Reading mutations in a nanobody designed against a putative gamma-glutamylcyclotransferase

The target is a putative gamma-glutamylcyclotransferase from Hellea balneolensis.

Target sequence: MSGHYENTAFAMPALGAPKMAKPDNSATRLFVYGTLAPGEENHHIMDGMRGEWKPAHVNGRRMDSGWGVQNRHPGFIPDAKAEPVRGLVFISDDLPQNWARLDRFEGADYHREPVVATLEDGNTVNAQIYRVFVSKRKH

Starting nanobody, numbered sequentially along the chain: EVQLVESGGGLVQAGESLRLSCAASGSNIIFLPVGWYRQPPGKQREGVAAINFFDNITYAESVKGRFAISKANAKNTVYLQMNSLRPEDTAVYYCKVSTLRKTYWGQGTQVTVSS

A model of the two together, with the target as the first chain:
């Protein structure tokens, strides 16, 4: 994996250790905006993991297609300053042992990174997302 | 377990409108794609319209511009507004919800369009 995206985007001052938000268990949550959702084309990839699905929002931009097989799968670009976009958070203690498999399934168009998701009750959680980059959009 | 009940069918004249409802019970269907299908007399069941959690909507070419699918999440209900009905729209209309392991169909509601 190319790890440079995280490192170069984090411009914390050199005068002290970076201050981070209290850890949240993003490793047990996945925000889904596409085919992995219940009833969707690729939901079977989530089979075997116990958990629950909750409606949520993540600020960003969702595009209906342009990625994946034959460019027909959606993409998402997180952006804390953008409008909230509806999706689902899958919450499962089984996710940590399945990230490698999910990463291989998502392939080269998608990158997994942390994101802040807002649940229906207004509370926020850290989750992982499979995002895209516009420079990788296929024609 | 999901139970689906369609309603709103009937006999109408060509050019008129009907609104079908698909009420779900047993489980919340707002997370799942919901589809309307129809079976014309003597023909195979065919897809008409579908809507998913993300509000992506698809229509069969033969109904585009005339039919509109919508949902009322608070009522656990999906609607099919059918405008400008034609005799070839005559069919039993079904709603469908699919999970990984099982497909749920309603019992259907008859729509008959006379000329």

All structures and binding effects here are computed estimates, which only experiments could confirm.

Does the nanobody's N56P variant bind more tightly than the starting design, our first reference?

Prediction: No, less tightly. N56, in the binder's CDR2 loop, only grazes target R62 and D64, yet with proline the complex cannot be modelled reliably. Proline restricts the backbone and removes its amide hydrogen, so it may distort the loop.

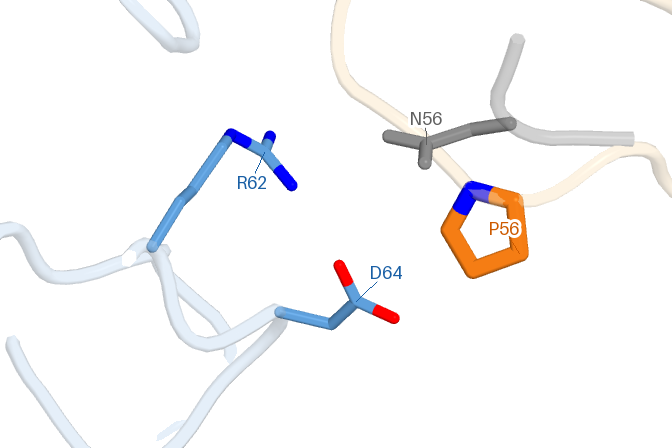
N56P near target R62 and D64, overlaid on the reference pose, with the old side chain gray, the new one orange and target residues blue. These views use one predicted model apiece and draw its polar contacts as dashes; the description keeps to bonds found in a majority of the models.

Would F31V, P33E and F53L together give a better binder than the reference?

Prediction: No, a worse binder. In the reference, binder F31 and F53 both rest against target P55 and L88, while binder P33 meets target G39. The variant has no dependable pose. Smaller hydrophobic side chains may cover the patch poorly, though the new charge could also be responsible.

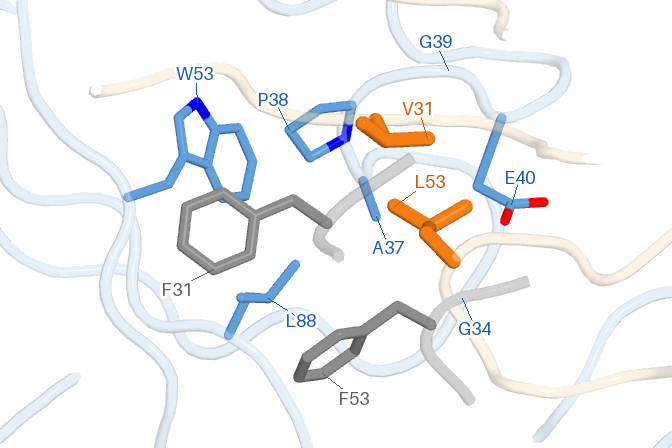
F53L and F31V overlaid on the reference pose, near target P38, W53 and L88.

Is complex formation favored or disfavored by L32T, F54V and S98W?

Prediction: Disfavored. Binder L32 lies against target P38, binder F54 against target Y33, G34 and A37, and binder S98 just reaches target G39. The variant's placement is uncertain, so lost nonpolar contact and crowding by tryptophan both remain possible causes.

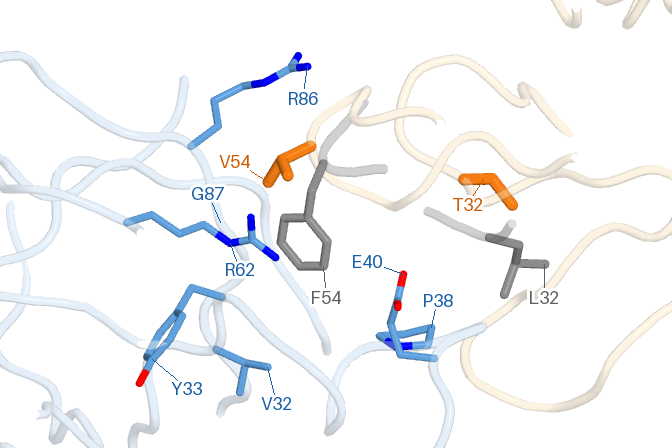
F54V and L32T with target Y33, P38 and E40.

Would the variant with F53Q and D55I bind more weakly than the reference, or more strongly?

Prediction: More weakly, most likely. Binder F53 lies along the target strand from R86 to L88, and binder D55 forms a salt bridge with target R86. The mutations remove both the ring and the charge, and no clear binding mode emerges to show which matters.

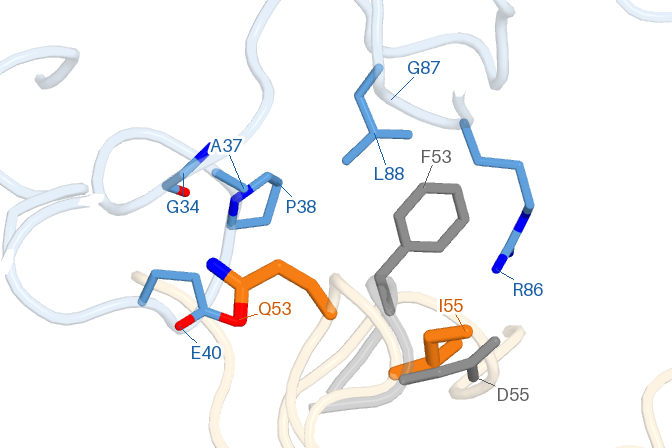
F53Q and D55I overlaid on the reference pose, near target R86, G87 and L88.

Does the variant with F53H and F54Y bind more tightly than the reference?

Prediction: No, less tightly. The two binder phenylalanines cover the target's R86 to L88 strand and its Y33 to A37 loop. Both replacements are more polar rings, and the variant finds no convincing pose. Simply keeping this pair aromatic appears insufficient.

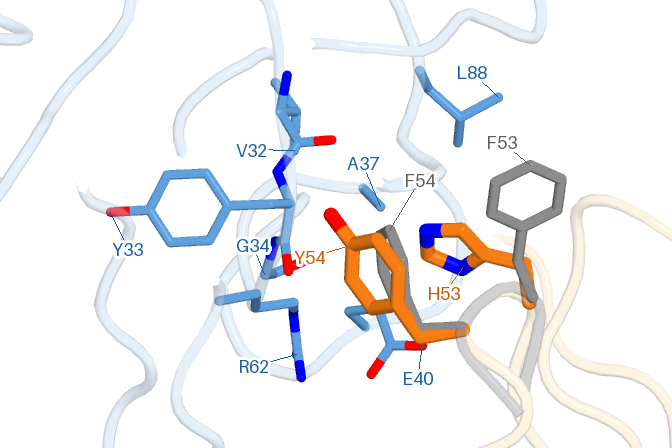
F54Y and F53H overlaid on the reference pose, near target Y33, A37 and L88.

Would F53Y, N56H and L100H give a better binder than we have now?

Prediction: Yes, a better binder. Binder Y53 leaves target P55 but stays on the R86 to L88 strand, adding a hydrogen bond to the G87 backbone, presumably through its hydroxyl. Binder H56 settles against target D64, while H100, in CDR3, keeps target H43 and loses H44. The new bond may help, but this design cannot separate the effects. All three mutations enter the reference.

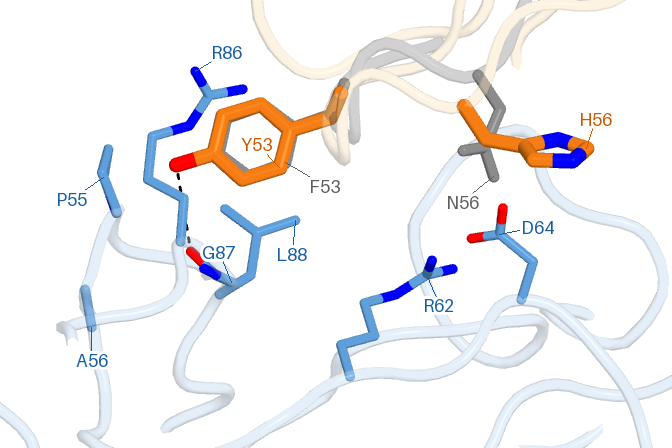
F53Y and N56H with target D64, R86, G87 and L88.

Is complex formation favored or disfavored by H56R?

Prediction: Neither; it is about the same. Arginine might be expected to pair with target D64, but it only brushes the residue that histidine rested against. Binder F54 meanwhile gains a backbone hydrogen bond to target R62, perhaps compensating. The reference keeps H56.

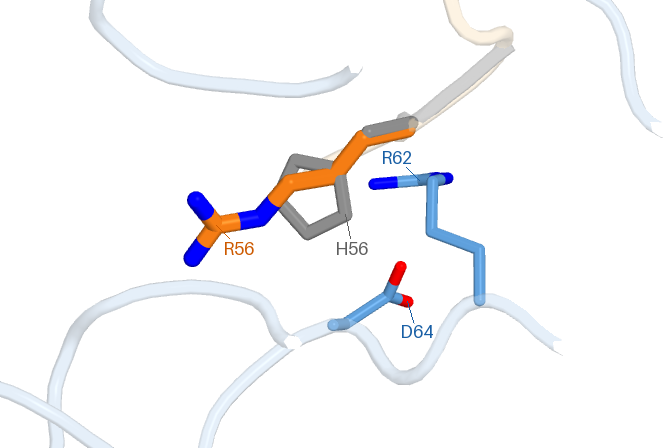
H56R with target R62 and D64.

Would Y53S and D55L make binding weaker or stronger?

Prediction: Much weaker, most likely. Serine is too small to cover the target's R86 to L88 strand as tyrosine does, and leucine cannot replace the salt bridge to target R86. With no trustworthy pose for the variant, these explanations remain inferences.

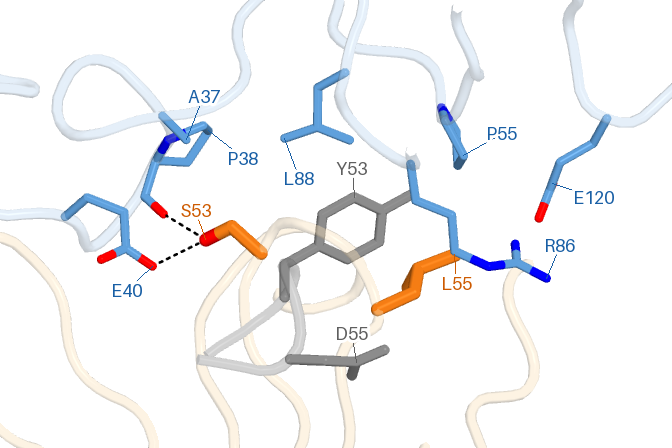
Y53S and D55L with target P55, R86 and L88.

Does the D55T variant bind more tightly than the reference?

Prediction: No, about as tightly. The salt bridge to target R86 gives way to a glancing contact at no evident cost, perhaps because water competes well for those charges. This suggests that position 53 mattered more in the designs that changed both. The reference keeps D55.

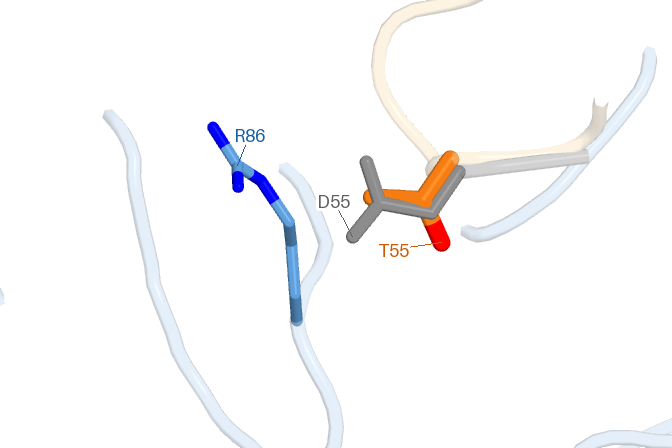
D55T with target R86.

Would Y53L and F54R give a better binder than the reference?

Prediction: No, a far worse one. Binder Y53 follows the target strand around G87, and binder F54 nestles among target V32, Y33, G34, A37 and G87. The variant cannot be placed with confidence. Leucine lacks tyrosine's ring and hydroxyl, and arginine's charge probably suits those uncharged neighbors poorly.

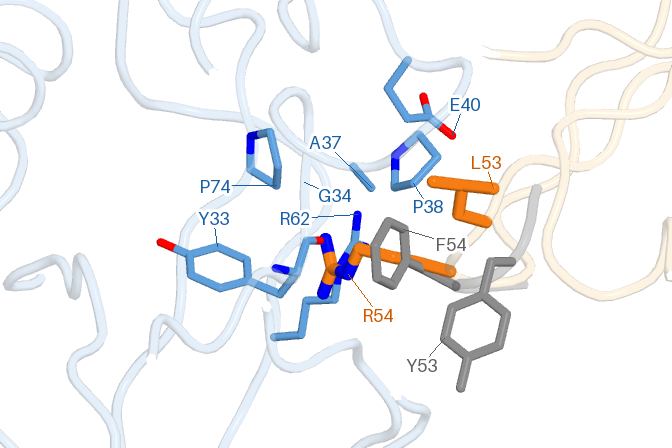
F54R and Y53L overlaid on the reference pose, near target Y33, G34 and A37.

Is complex formation favored or disfavored by F54W?

Prediction: Favored. Tryptophan keeps target Y33, G34, A37 and G87, gives up V32, and reaches E40, R62 and R86. It also forms a hydrogen bond to the target R86 backbone. A broader ring with an NH donor, which phenylalanine lacks, plausibly explains the gain. W54 joins the reference.

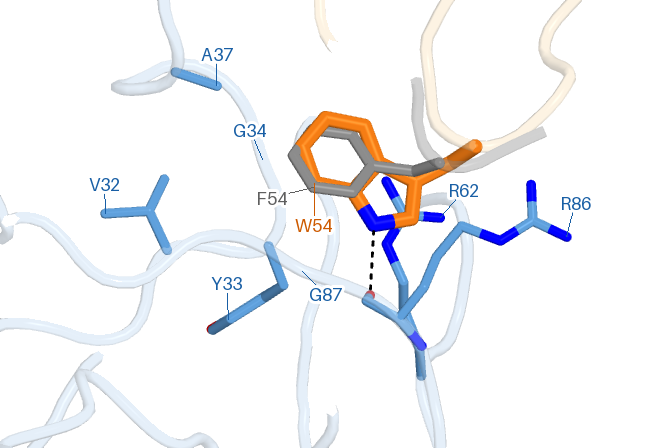
F54W with target Y33, A37, R62 and R86.

Would the variant with P33E and Y53F bind more weakly or more strongly?

Prediction: Far more weakly, most likely. Binder P33 sits against target G39, where a flexible acid might be repelled by neighboring E40. Phenylalanine also lacks the hydroxyl that binder Y53 offers target G87. No reliable pose is found, and either mutation could be responsible.

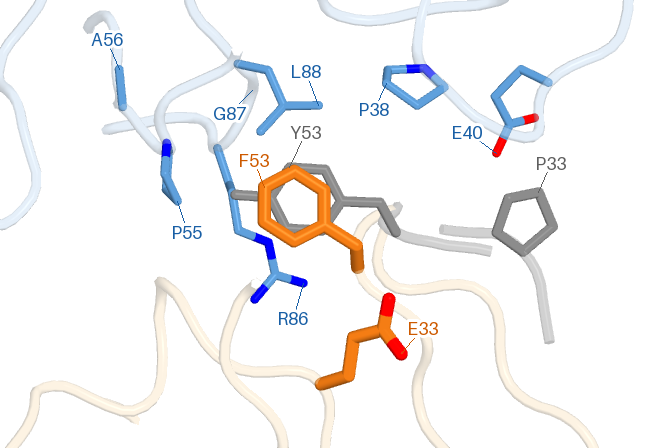
Y53F and P33E with target P38, E40 and G87.

Does the N52K variant bind more tightly than the reference?

Prediction: No, far less tightly. Binder N52 rests against target E40 and forms a hydrogen bond with it. Lysine offers a complementary charge, yet leaves the pose unresolved. The site probably needs the short reach and bonding geometry of asparagine.

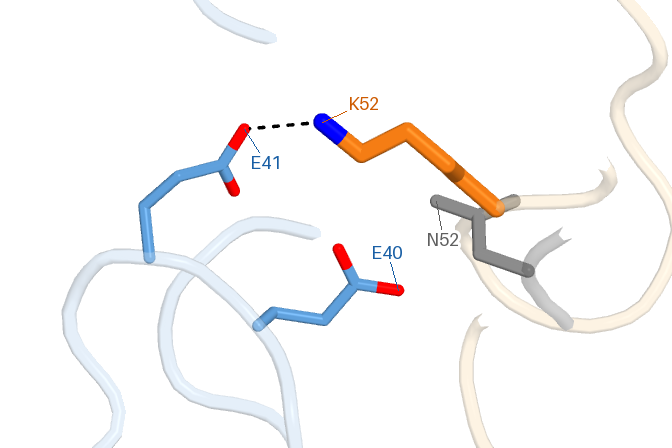
N52K with target E40 and E41.

Would Y53F alone give a better binder than we have now?

Prediction: No, a much worse binder. Phenylalanine still covers target R86 to L88, keeps the backbone hydrogen bond to R86 and picks up target P55, but the bond to G87 disappears. Since only the hydroxyl is removed, that group appears important in this reference.

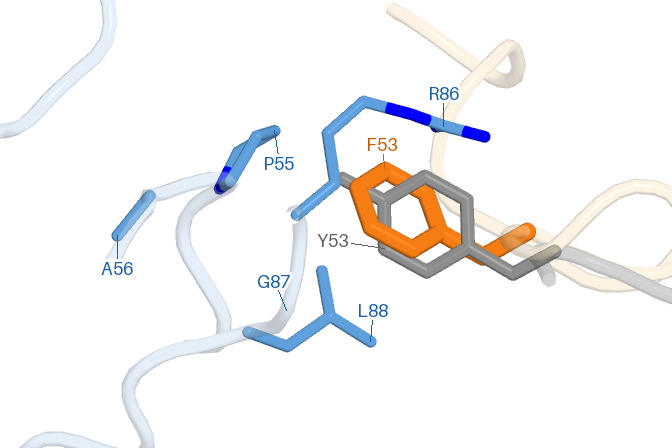
Y53F with target P55, R86, G87 and L88.

Is complex formation favored or disfavored by I29S and I30S?

Prediction: Favored. Neither CDR1 isoleucine has a steady target contact, and of the serines only S30 skims target P55, so local contacts do not explain the gain. Elsewhere, binder F31 gains target W53, binder H100 meets target H44, and binder R101 forms a salt bridge with target D47. The serines may let the nanobody settle differently. Binder Y53 loses its bond to target G87, so that bond seems dispensable here. Both mutations enter the reference.

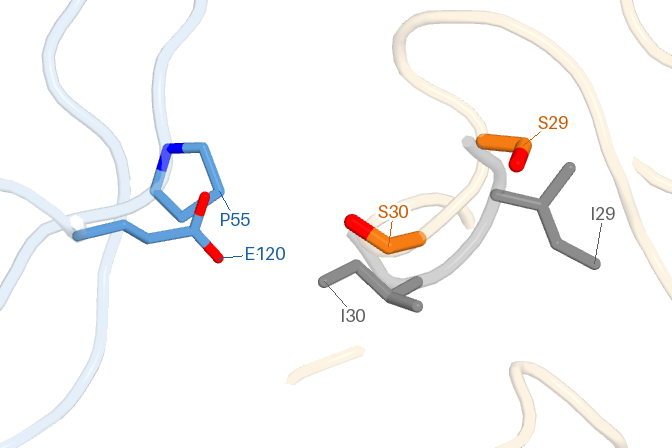
I30S and I29S with target P55 and E120.

Would W54F and H100L make binding weaker or stronger?

Prediction: Much weaker, most likely. Binder F54 loses tryptophan's contacts with target E40 and R62 and its bond to the R86 backbone. Binder L100 touches target H43, H44 and D47 but cannot keep histidine's hydrogen bond to D47. Either loss could account for the drop, which occurs even though binder Y53 regains its bond to target G87. The reference is unchanged.

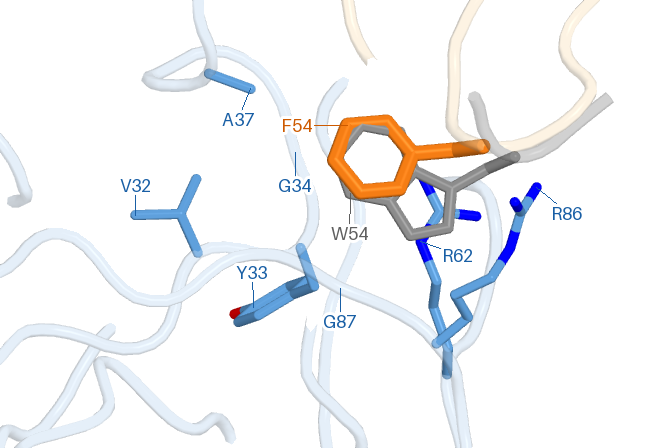
W54F with target Y33, A37, R62 and R86.

The best design overall carries I29S, I30S, F53Y, F54W, N56H and L100H. It is predicted to bind far better than the start, with a confidently modelled interface.

Final sequence: EVQLVESGGGLVQAGESLRLSCAASGSNSSFLPVGWYRQPPGKQREGVAAINYWDHITYAESVKGRFAISKANAKNTVYLQMNSLRPEDTAVYYCKVSTHRKTYWGQGTQVTVSS

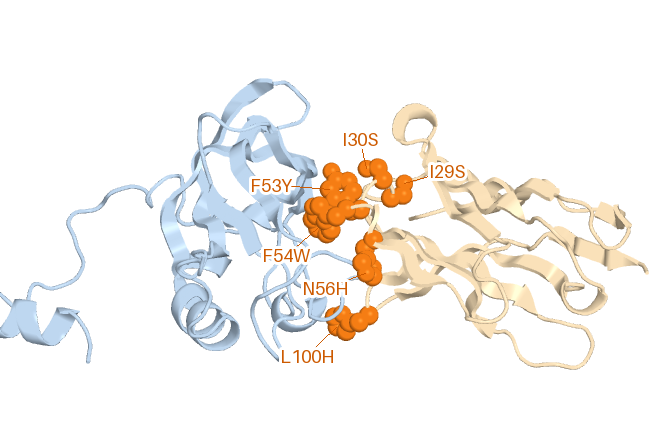
The final complex, with the target pale blue, the binder pale orange and side chains that differ from the start as orange spheres.

What does this target want from a binder? The predictions favor a CDR2 that combines broad rings with hydrogen bonding: tyrosine at 53 along the target's R86 to L88 strand, tryptophan at 54 between the target's Y33 to A37 loop and R86 backbone, and asparagine at 52 against target E40. In CDR1, the favored design keeps nonpolar F31, L32 and P33 over target P38, G39, W53, P55 and L88, with small polar residues at binder positions 29 and 30, tested only as a pair. In CDR3, H100 and R101 give target D47 polar partners, though neither is tested alone.

Binder positions 55 and 56 look more forgiving, accepting threonine and arginine respectively. The predictions argue against proline at 56, lysine at 52, removing the hydroxyl at 53, and combinations that replace the rings at 53 or 54 with smaller or charged side chains.